This site on a DUF1285 domain-containing protein from Pseudomonadota posed a problem of mixed chemistry. Hydrophobic side chains lay among polar and charged ones, spread over strands, loops and part of a helix. A nanobody binding there had to cover nonpolar surface while compensating any polar groups it pulled away from water.

Target sequence: MAIAADGTWYHEGVPIKRTELWQLFAGILRREGDSEFYLVTPVEKCRVKVVLHPLIIIDFSSSVGTDGPQLSASLNAGGCFPVSADYPLKPESRAGGAAYIELPHGLTALCSRSAWYRLVDMADEAHSIVSHGSRFFLA

Starting nanobody: QVQLVESGGGLVQAGGSLRLSCAASGSISSPYYTGWYRQAPGKQRELVAAIIYKDDINYADSVKGRFTLSRDNAKNTVYLQMNSLKPEDTAVYYCNVETGRSYWGQGTQVTVSS

This is the structural model for those sequences.
Amino acid sequence: MAIAADGTWYHEGVPIKRTELWQLFAGILRREGDSEFYLVTPVEKCRVKVVLHPLIIIDFSSSVGTDGPQLSASLNAGGCFPVSADYPLKPESRAGGAAYIELPHGLTALCSRSAWYRLVDMADEAHSIVSHGSRFFLA
Amino acid sequence: QVQLVESGGGLVQAGGSLRLSCAASGSISSPYYTGWYRQAPGKQRELVAAIIYKDDINYADSVKGRFTLSRDNAKNTVYLQMNSLKPEDTAVYYCNVETGRSYWGQGTQVTVSS
Repeated sequence: MAIAADGTWYHEGVPIKRTELWQLFAGILRREGDSEFYLVTPVEKCRVKVVLHPLIIIDFSSSVGTDGPQLSASLNAGGCFPVSADYPLKPESRAGGAAYIELPHGLTALCSRSAWYRLVDMADEAHSIVSHGSRFFLA
Repeated sequence: QVQLVESGGGLVQAGGSLRLSCAASGSISSPYYTGWYRQAPGKQRELVAAIIYKDDINYADSVKGRFTLSRDNAKNTVYLQMNSLKPEDTAVYYCNVETGRSYWGQGTQVTVSS
């Protein structure tokens, strides 16, 4: 099992085209203490080769809350995470640059091309984003 | 030091309109939040409208459709157009800018008579 730099899941060199199937696998994906990625069940764990990041941010949404501006990241695997001190945005210097978010279970998600352009368009003059009371630099 | 100066407040009849202005006296670098708050006598200060992430504009539910927030970058000024004013809109209106430092104006009084 492998996850390419663009977030495509492969089984024995063949892309998994059924979205529901690889999203189910994403739900049991964990980064373990050896810094490797595994599909983890109660009875076994299977290694997954991850080329860059295991998940992809496909969009952002914004609102205003009690702590000021709030940004939420939507993932290709489903679900949304608040861009915050608990789930920080960080710059990615590999593969031409972009930003990624830290997630539970040692996982990360890289901005898609369109999500990255949207994020850059929102950023301030210091190349940063304030969300949920914290400042995150994109470069 | 940079100061925010509100203007455009006053007395107006219900159903009337006012336009508030907030002008910065100098350059404010890297603002991520520009907004208007209001405080009525005996009440907590509340958000009215804000610009976040350059041009994402958010309104309080109580003013949606009646108030319009806009910005003139050439004048370093933010405007709050207030239409269909109600007595409940009576308050001191404050301009706020956040950069990592918090800037507040001294406020401008808006009074809506019935």

All structures and changes in binding described here came from a computational model assessing predicted interfaces, and none was measured. Residues are numbered sequentially along each chain, not by an antibody scheme.

At the start, the binder's Tyr53 in CDR2 lay against the target's Ser62, Pro69, Leu71, Met122, Ile129 and Val130, and hydrogen-bonded to the Val130 backbone. Binder residues Tyr32, Tyr33, Leu47, Ile52 and Asn58 together covered the target's Val64 and Pro69. The binder's Asp56 hydrogen-bonded to target Ser62, and its Thr99 backbone to target Arg135.

## Variant 1: position 30

Threonine in place of Ser30, in CDR1, was disfavored by the calculation. The serine had only grazed the target's Glu125, and the variant could not be placed with confidence. So faint a contact did not explain the loss, and the starting design was retained.

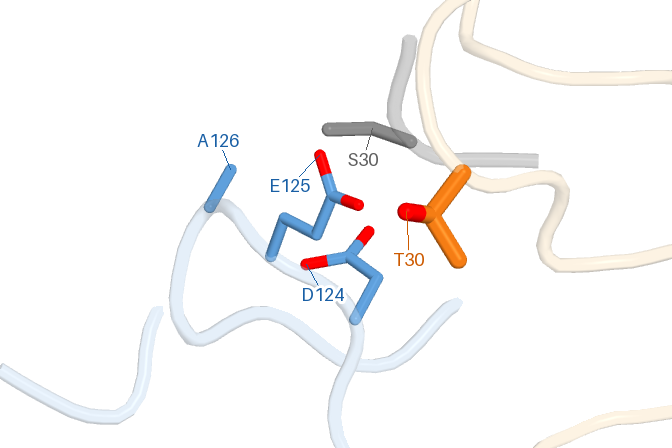
Threonine (orange) in place of Ser30 (gray), overlaid on the earlier pose, with target Asp124, Glu125 and Ala126 in blue. Here and below, any dashes link polar atoms that lie close in one sampled model; the discussion ignores those that don't recur across predictions.

## Variant 2: positions 30, 54 and 56

Arginine in place of Ser30, phenylalanine in place of Lys54 and arginine in place of Asp56 made the nanobody far less likely to bind, by the model. In CDR2, Lys54 had brushed target residues 121 to 123, and Asp56 had bonded to target Ser62. No reliable pose emerged. The bulky replacements may have crowded the interface, but their effects could not be separated.

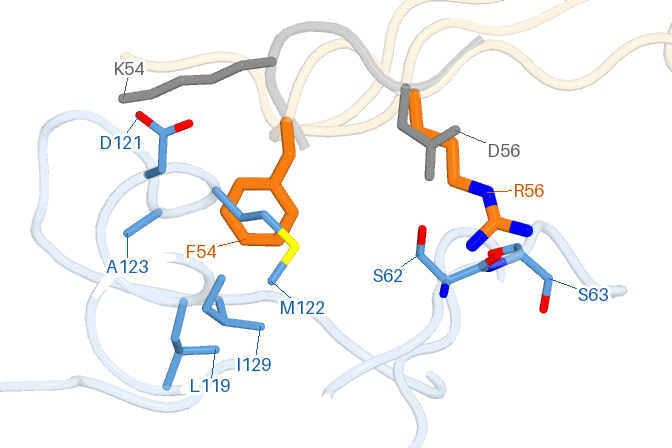
Phenylalanine in place of Lys54 and arginine in place of Asp56, overlaid on the earlier pose near target Ser62, Asp121 and Met122.

## Variant 3: positions 29, 32 and 53

Arginine in place of Ser29, with phenylalanine in place of both Tyr32 and Tyr53, was expected to hurt badly. Ser29 had made no steady contact, whereas both tyrosines had rested on the target's Pro69 and Val130. Phenylalanine keeps the ring but lacks the hydroxyl, so lost hydrogen bonding was one possible cause, though there was no trustworthy pose to check.

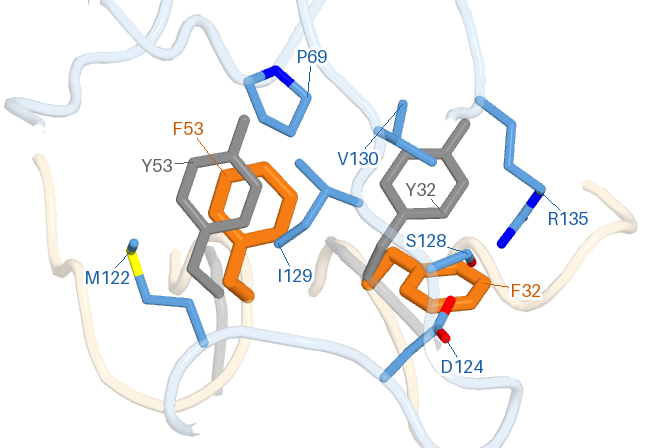
Phenylalanine in place of Tyr32 and Tyr53, overlaid on the earlier pose near target Pro69, Met122 and Val130.

## Variant 4: position 55

Arginine in place of Asp55, in CDR2, was strongly favored by the calculation. The aspartate had no consistent partner, while the arginine formed a salt bridge with the target's Asp121. The binder's Ile52 also gained contact with target Ser62. A long, positive side chain probably suited this acidic neighbor better than a short, negative one. This became the best design so far.

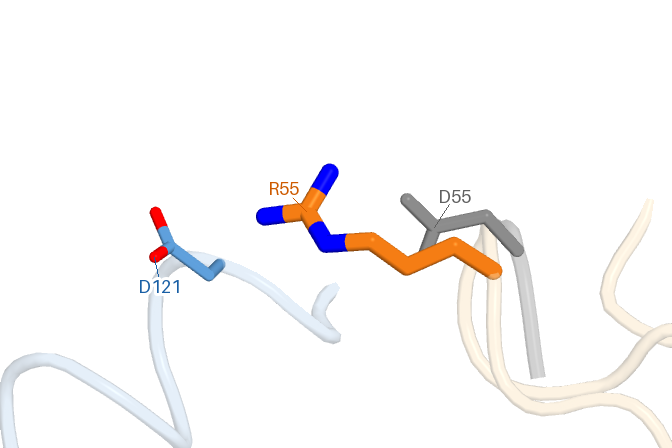
Arginine in place of Asp55, with target Asp121.

## Variant 5: positions 29 and 32

With isoleucine in place of Ser29 and phenylalanine in place of Tyr32, the Arg55 design became less likely to bind, by the model. Ile29 leaned on the target's Glu125, which serine had only skimmed, while Phe32 kept target Val130 but lost Pro69. Either change could have been responsible, and neither was kept.

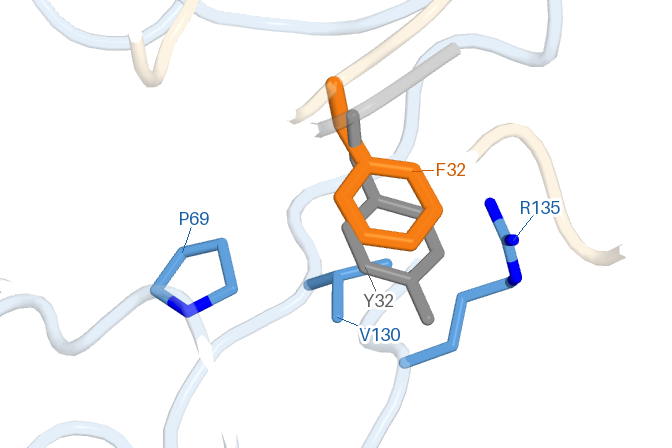
Phenylalanine in place of Tyr32, with target Pro69, Val130 and Arg135.

## Variant 6: position 32

Asparagine in place of Tyr32 was strongly disfavored by the calculation. The small amide gave up the target's Pro69 but hydrogen-bonded to its Asp124 and to the backbone of its Ser128 and Val130. The binder's Lys54 and Gly100 gained hydrogen bonds too. However, its Thr99 lost the bond to target Arg135, and its Arg55 approached the like-charged target Arg118. The contacts did not single out a cause, but new hydrogen bonds were evidently no guarantee of a better prediction.

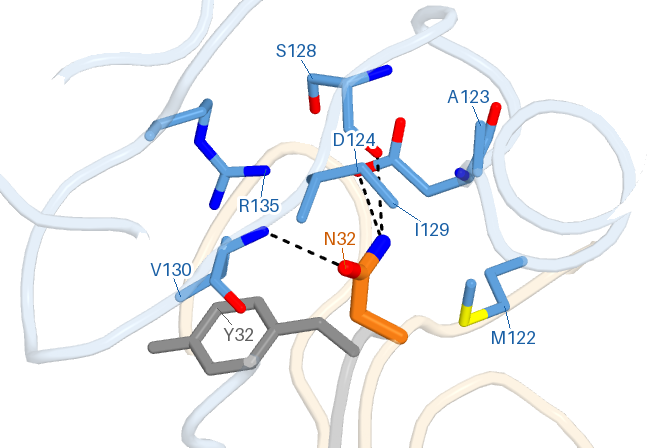
Asparagine in place of Tyr32, with target Asp124, Ser128, Val130 and Arg135.

## Variant 7: position 53

Glutamate in place of Tyr53 was expected to hurt severely. The ring had nestled among the target's Pro69, Leu71, Met122 and Ile129, and without it the model found no convincing arrangement. A carboxylate is costly to strip of water, and these nonpolar neighbors probably offered little in return.

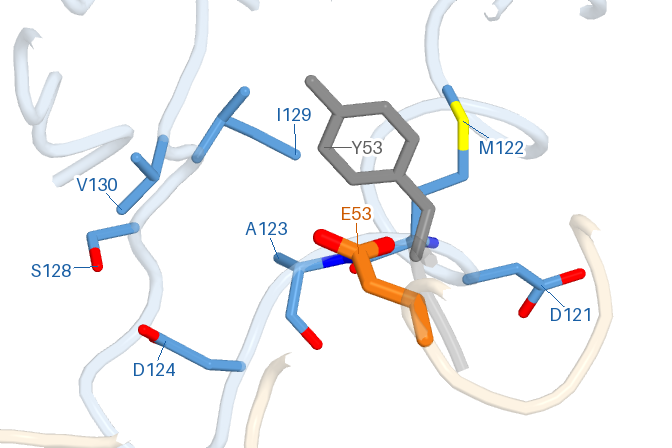
Glutamate in place of Tyr53, overlaid on the earlier pose near target Met122, Ile129 and Val130.

## Variant 8: position 98

Isoleucine in place of Glu98, in CDR3, left the design less likely to bind, by the model. Neither side chain touched the target consistently. The neighboring Thr99 lost its backbone bond to target Arg135, suggesting an indirect effect through the shape of the loop.

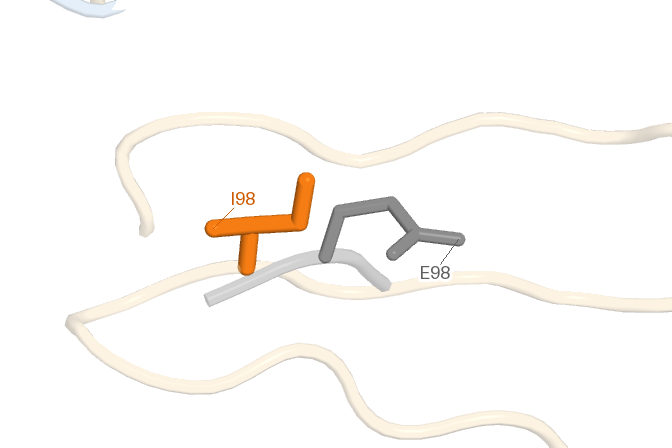
Isoleucine in place of Glu98, with no target residue near enough to draw.

## Variant 9: positions 32, 53 and 99

This variant put isoleucine in place of Tyr32, glycine in place of Tyr53 and alanine in place of Thr99, and the calculation disfavored it heavily. Two rings that had met the target's Pro69 were gone, and the residue bonded to its Arg135 was altered. No dependable pose remained, plausibly because so much packing surface had been removed.

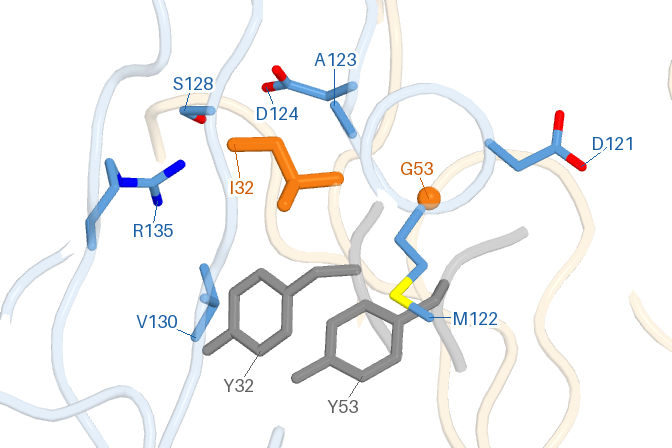
Glycine in place of Tyr53 and isoleucine in place of Tyr32, with target Met122, Val130 and Arg135.

## Variant 10: positions 52, 55 and 99

Aspartate in place of Ile52, with isoleucine in place of both Arg55 and Thr99, made binding far less likely, by the model. The swaps put a charge where Ile52 had covered target Val64 and Pro69, removed the salt bridge to target Asp121, and changed the partner of target Arg135. Any of these might have mattered, and the variant's placement was uncertain.

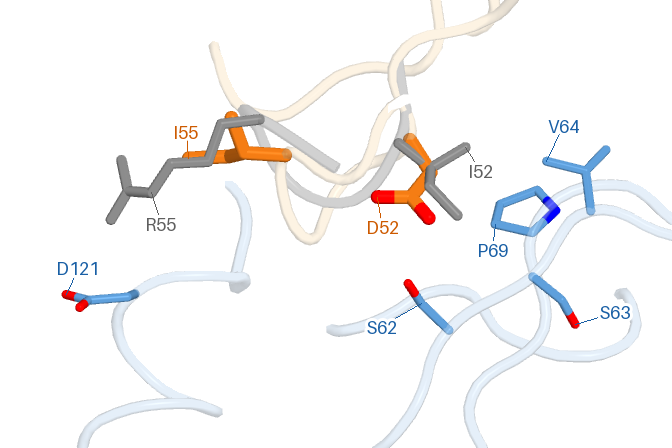
Aspartate in place of Ile52 and isoleucine in place of Arg55, overlaid on the earlier pose near target Val64, Pro69 and Asp121.

## Variant 11: positions 30 and 53

Histidine in place of Ser30 and tryptophan in place of Tyr53 were together expected to hurt greatly. Ser30 had only skirted target residues 124 to 126, while Tyr53 had been closely surrounded. Tryptophan may have been too large, but with no credible pose, the histidine could not be ruled out.

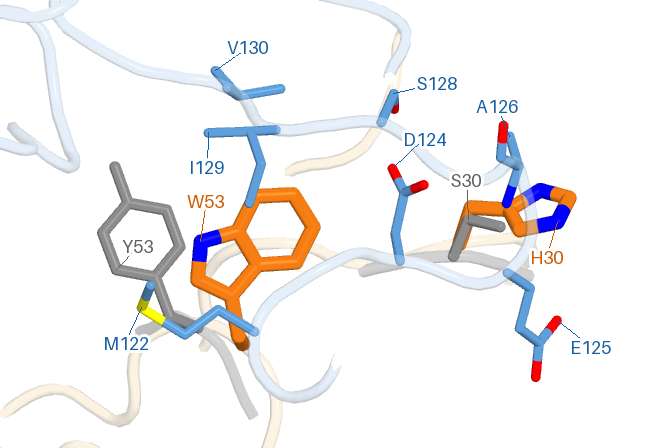
Tryptophan in place of Tyr53 and histidine in place of Ser30, overlaid on the earlier pose near target Met122, Glu125 and Ile129.

## Variant 12: positions 32 and 98

Asparagine in place of Tyr32, combined with isoleucine in place of Glu98, was favored by the calculation. Where the tyrosine had covered target Pro69 and Val130, Asn32 touched target Ile129 and hydrogen-bonded to the backbone of target Met122, Ser128 and Val130. Ile98 now reached that same Val130. The binder's Lys54 bonded to the target's Asp121 backbone, although its Thr99 again lost target Arg135.

Each swap had been disfavored alone, so the benefit depended on the pair. Perhaps removing the ring let isoleucine take over the nonpolar contact while asparagine satisfied the target's backbone. Both joined Arg55 in the best design so far.

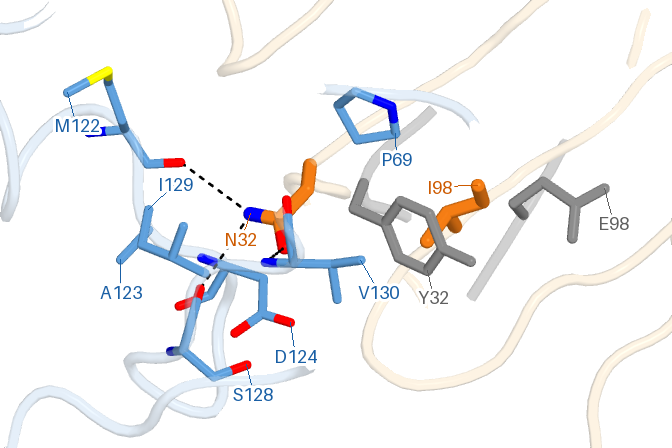
Asparagine in place of Tyr32 and isoleucine in place of Glu98, with target Met122, Ser128, Ile129 and Val130.

## Variant 13: position 53

In this new background, glutamate in place of Tyr53 was strongly disfavored by the calculation. The tyrosine had kept its hydrophobic neighbors and its bond to the target's Val130 backbone, and glutamate again gave no reliable pose. The changes nearby had apparently not made the ring dispensable.

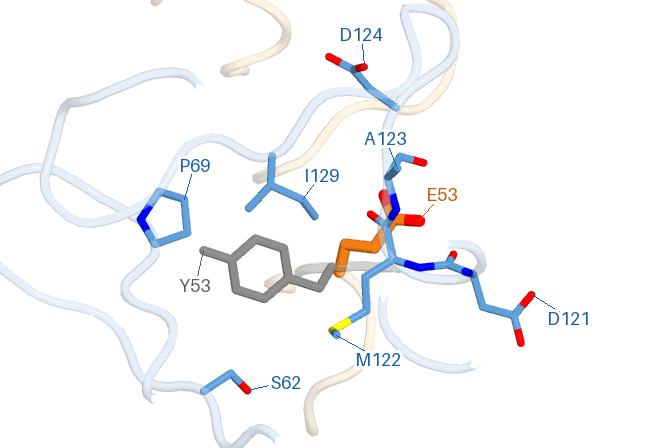
Glutamate in place of Tyr53, overlaid on the earlier pose near target Ser62, Pro69, Met122 and Ile129.

## Variant 14: positions 53, 58 and 99

A variant with isoleucine in place of Tyr53, lysine in place of Asn58 and arginine in place of Thr99 was far less likely to bind, by the model. Asn58 had rested on target Val64, and Thr99 by now bonded to target Asp124. The variant could not be positioned confidently. Earlier results made loss of the tyrosine the leading suspect, without isolating it here.

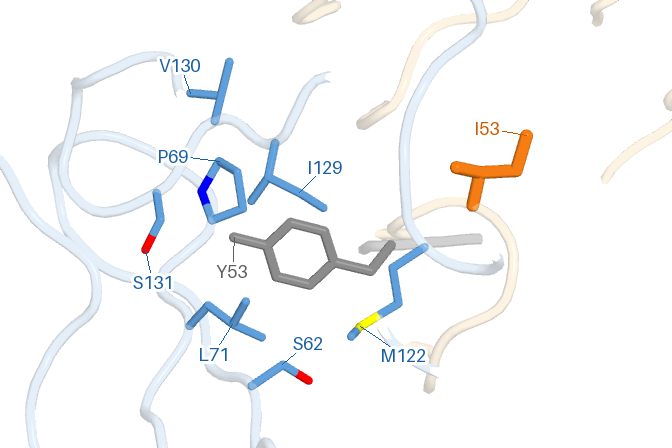
Isoleucine in place of Tyr53, overlaid on the earlier pose near target Pro69, Leu71, Met122 and Ile129.

## Variant 15: positions 33, 34 and 58

Phenylalanine in place of Tyr33, methionine in place of Thr34 and lysine in place of Asn58 were expected to help. In CDR1, Phe33 retained target Val64 and Pro69 while losing Gly68, and position 34 still made no steady contact. In CDR2, Lys58 kept target Val64 and added a bond to the target's Ser62 backbone, a double role suited to a hydrocarbon stem with an amine tip. The binder's Arg55 also no longer lay close to target Arg118. No single swap could be credited, and all three were carried forward.

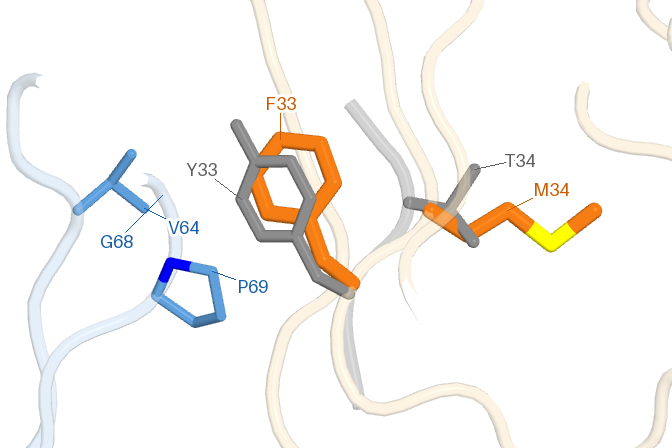
Phenylalanine in place of Tyr33 and methionine in place of Thr34, with target Val64, Gly68 and Pro69.

## Variant 16: position 33

Valine in place of Phe33 was heavily disfavored by the calculation. It still touched target Val64 and Pro69, but the adjacent binder residue Asn32 gained contact with Pro69 and lost target Ile129, along with its bonds to the target's Met122 and Val130 backbone. The ring may therefore have helped hold its neighbor in position.

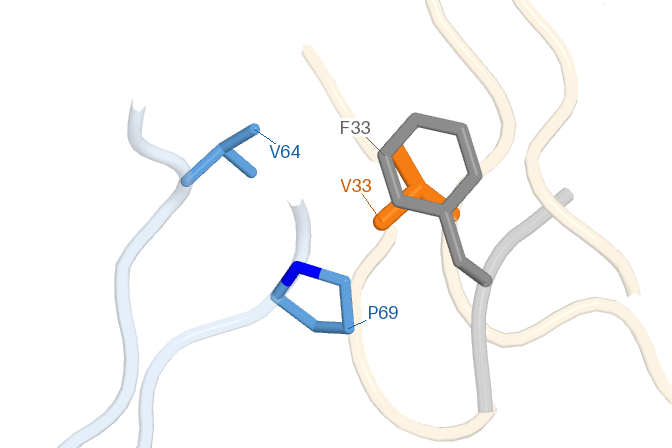
Valine in place of Phe33, with target Val64 and Pro69.

## Variant 17: positions 29 and 54

Valine in place of Ser29 and glutamine in place of Lys54 left the design about as likely to bind, by the model. Val29 traded a hydrogen bond to target Glu125 for packing against it. Gln54 kept lysine's bonds to the backbone of target Asp121 and Ala123 and added one to Met122, but no longer packed against Asp121. These exchanges may have been small or offsetting, and neither was adopted.

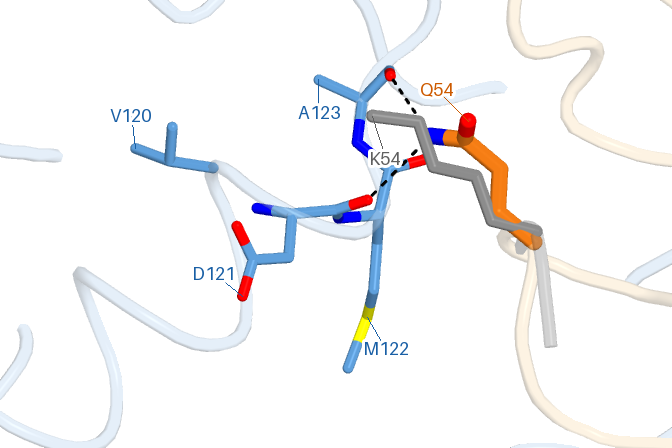
Glutamine in place of Lys54, with target Asp121, Met122 and Ala123.

## The final design

Variant 15 was the best overall, carrying Asn32, Phe33, Met34, Arg55, Lys58 and Ile98. It was far more likely to bind than the starting nanobody, by the model, and its interface was predicted with confidence.

Final sequence: QVQLVESGGGLVQAGGSLRLSCAASGSISSPNFMGWYRQAPGKQRELVAAIIYKRDIKYADSVKGRFTLSRDNAKNTVYLQMNSLKPEDTAVYYCNVITGRSYWGQGTQVTVSS

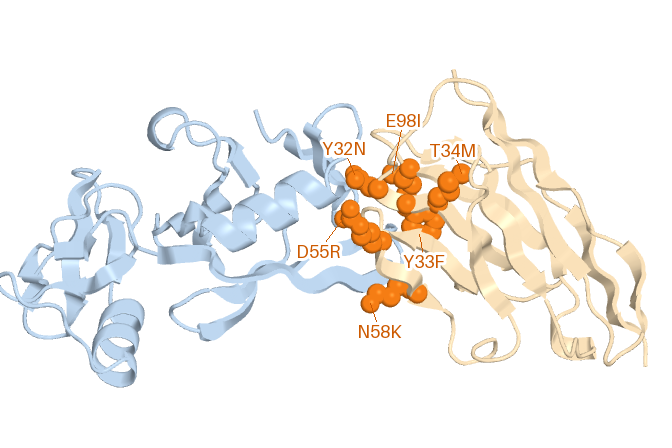
The final complex, with the target pale blue, the binder pale orange and side chains that differ from the start as orange spheres.

## What this target wanted from a binder

The predictions favored tyrosine at binder position 53, lying among the target's Pro69, Leu71, Met122 and Ile129 while bonding to its backbone. Over the target's Val64, they favored an aromatic ring at binder position 33, accompanied by Leu47, Ile52 and Lys58. Near the target's Val130, they favored a small amide at binder position 32 and a branched hydrophobe at 98, but only together.

Around this core, the clearest predicted gain came from arginine at binder position 55, facing target Asp121. The binder's Ser29, Lys54, Asp56 and Thr99 supplied further hydrogen bonds, and positions 29 and 54 showed some tolerance for change. The predictions argued against shrinking the ring at 33 and against replacing Tyr53, most clearly with an acid. Every variant that altered Ser30 was also disfavored, although its contacts never showed why.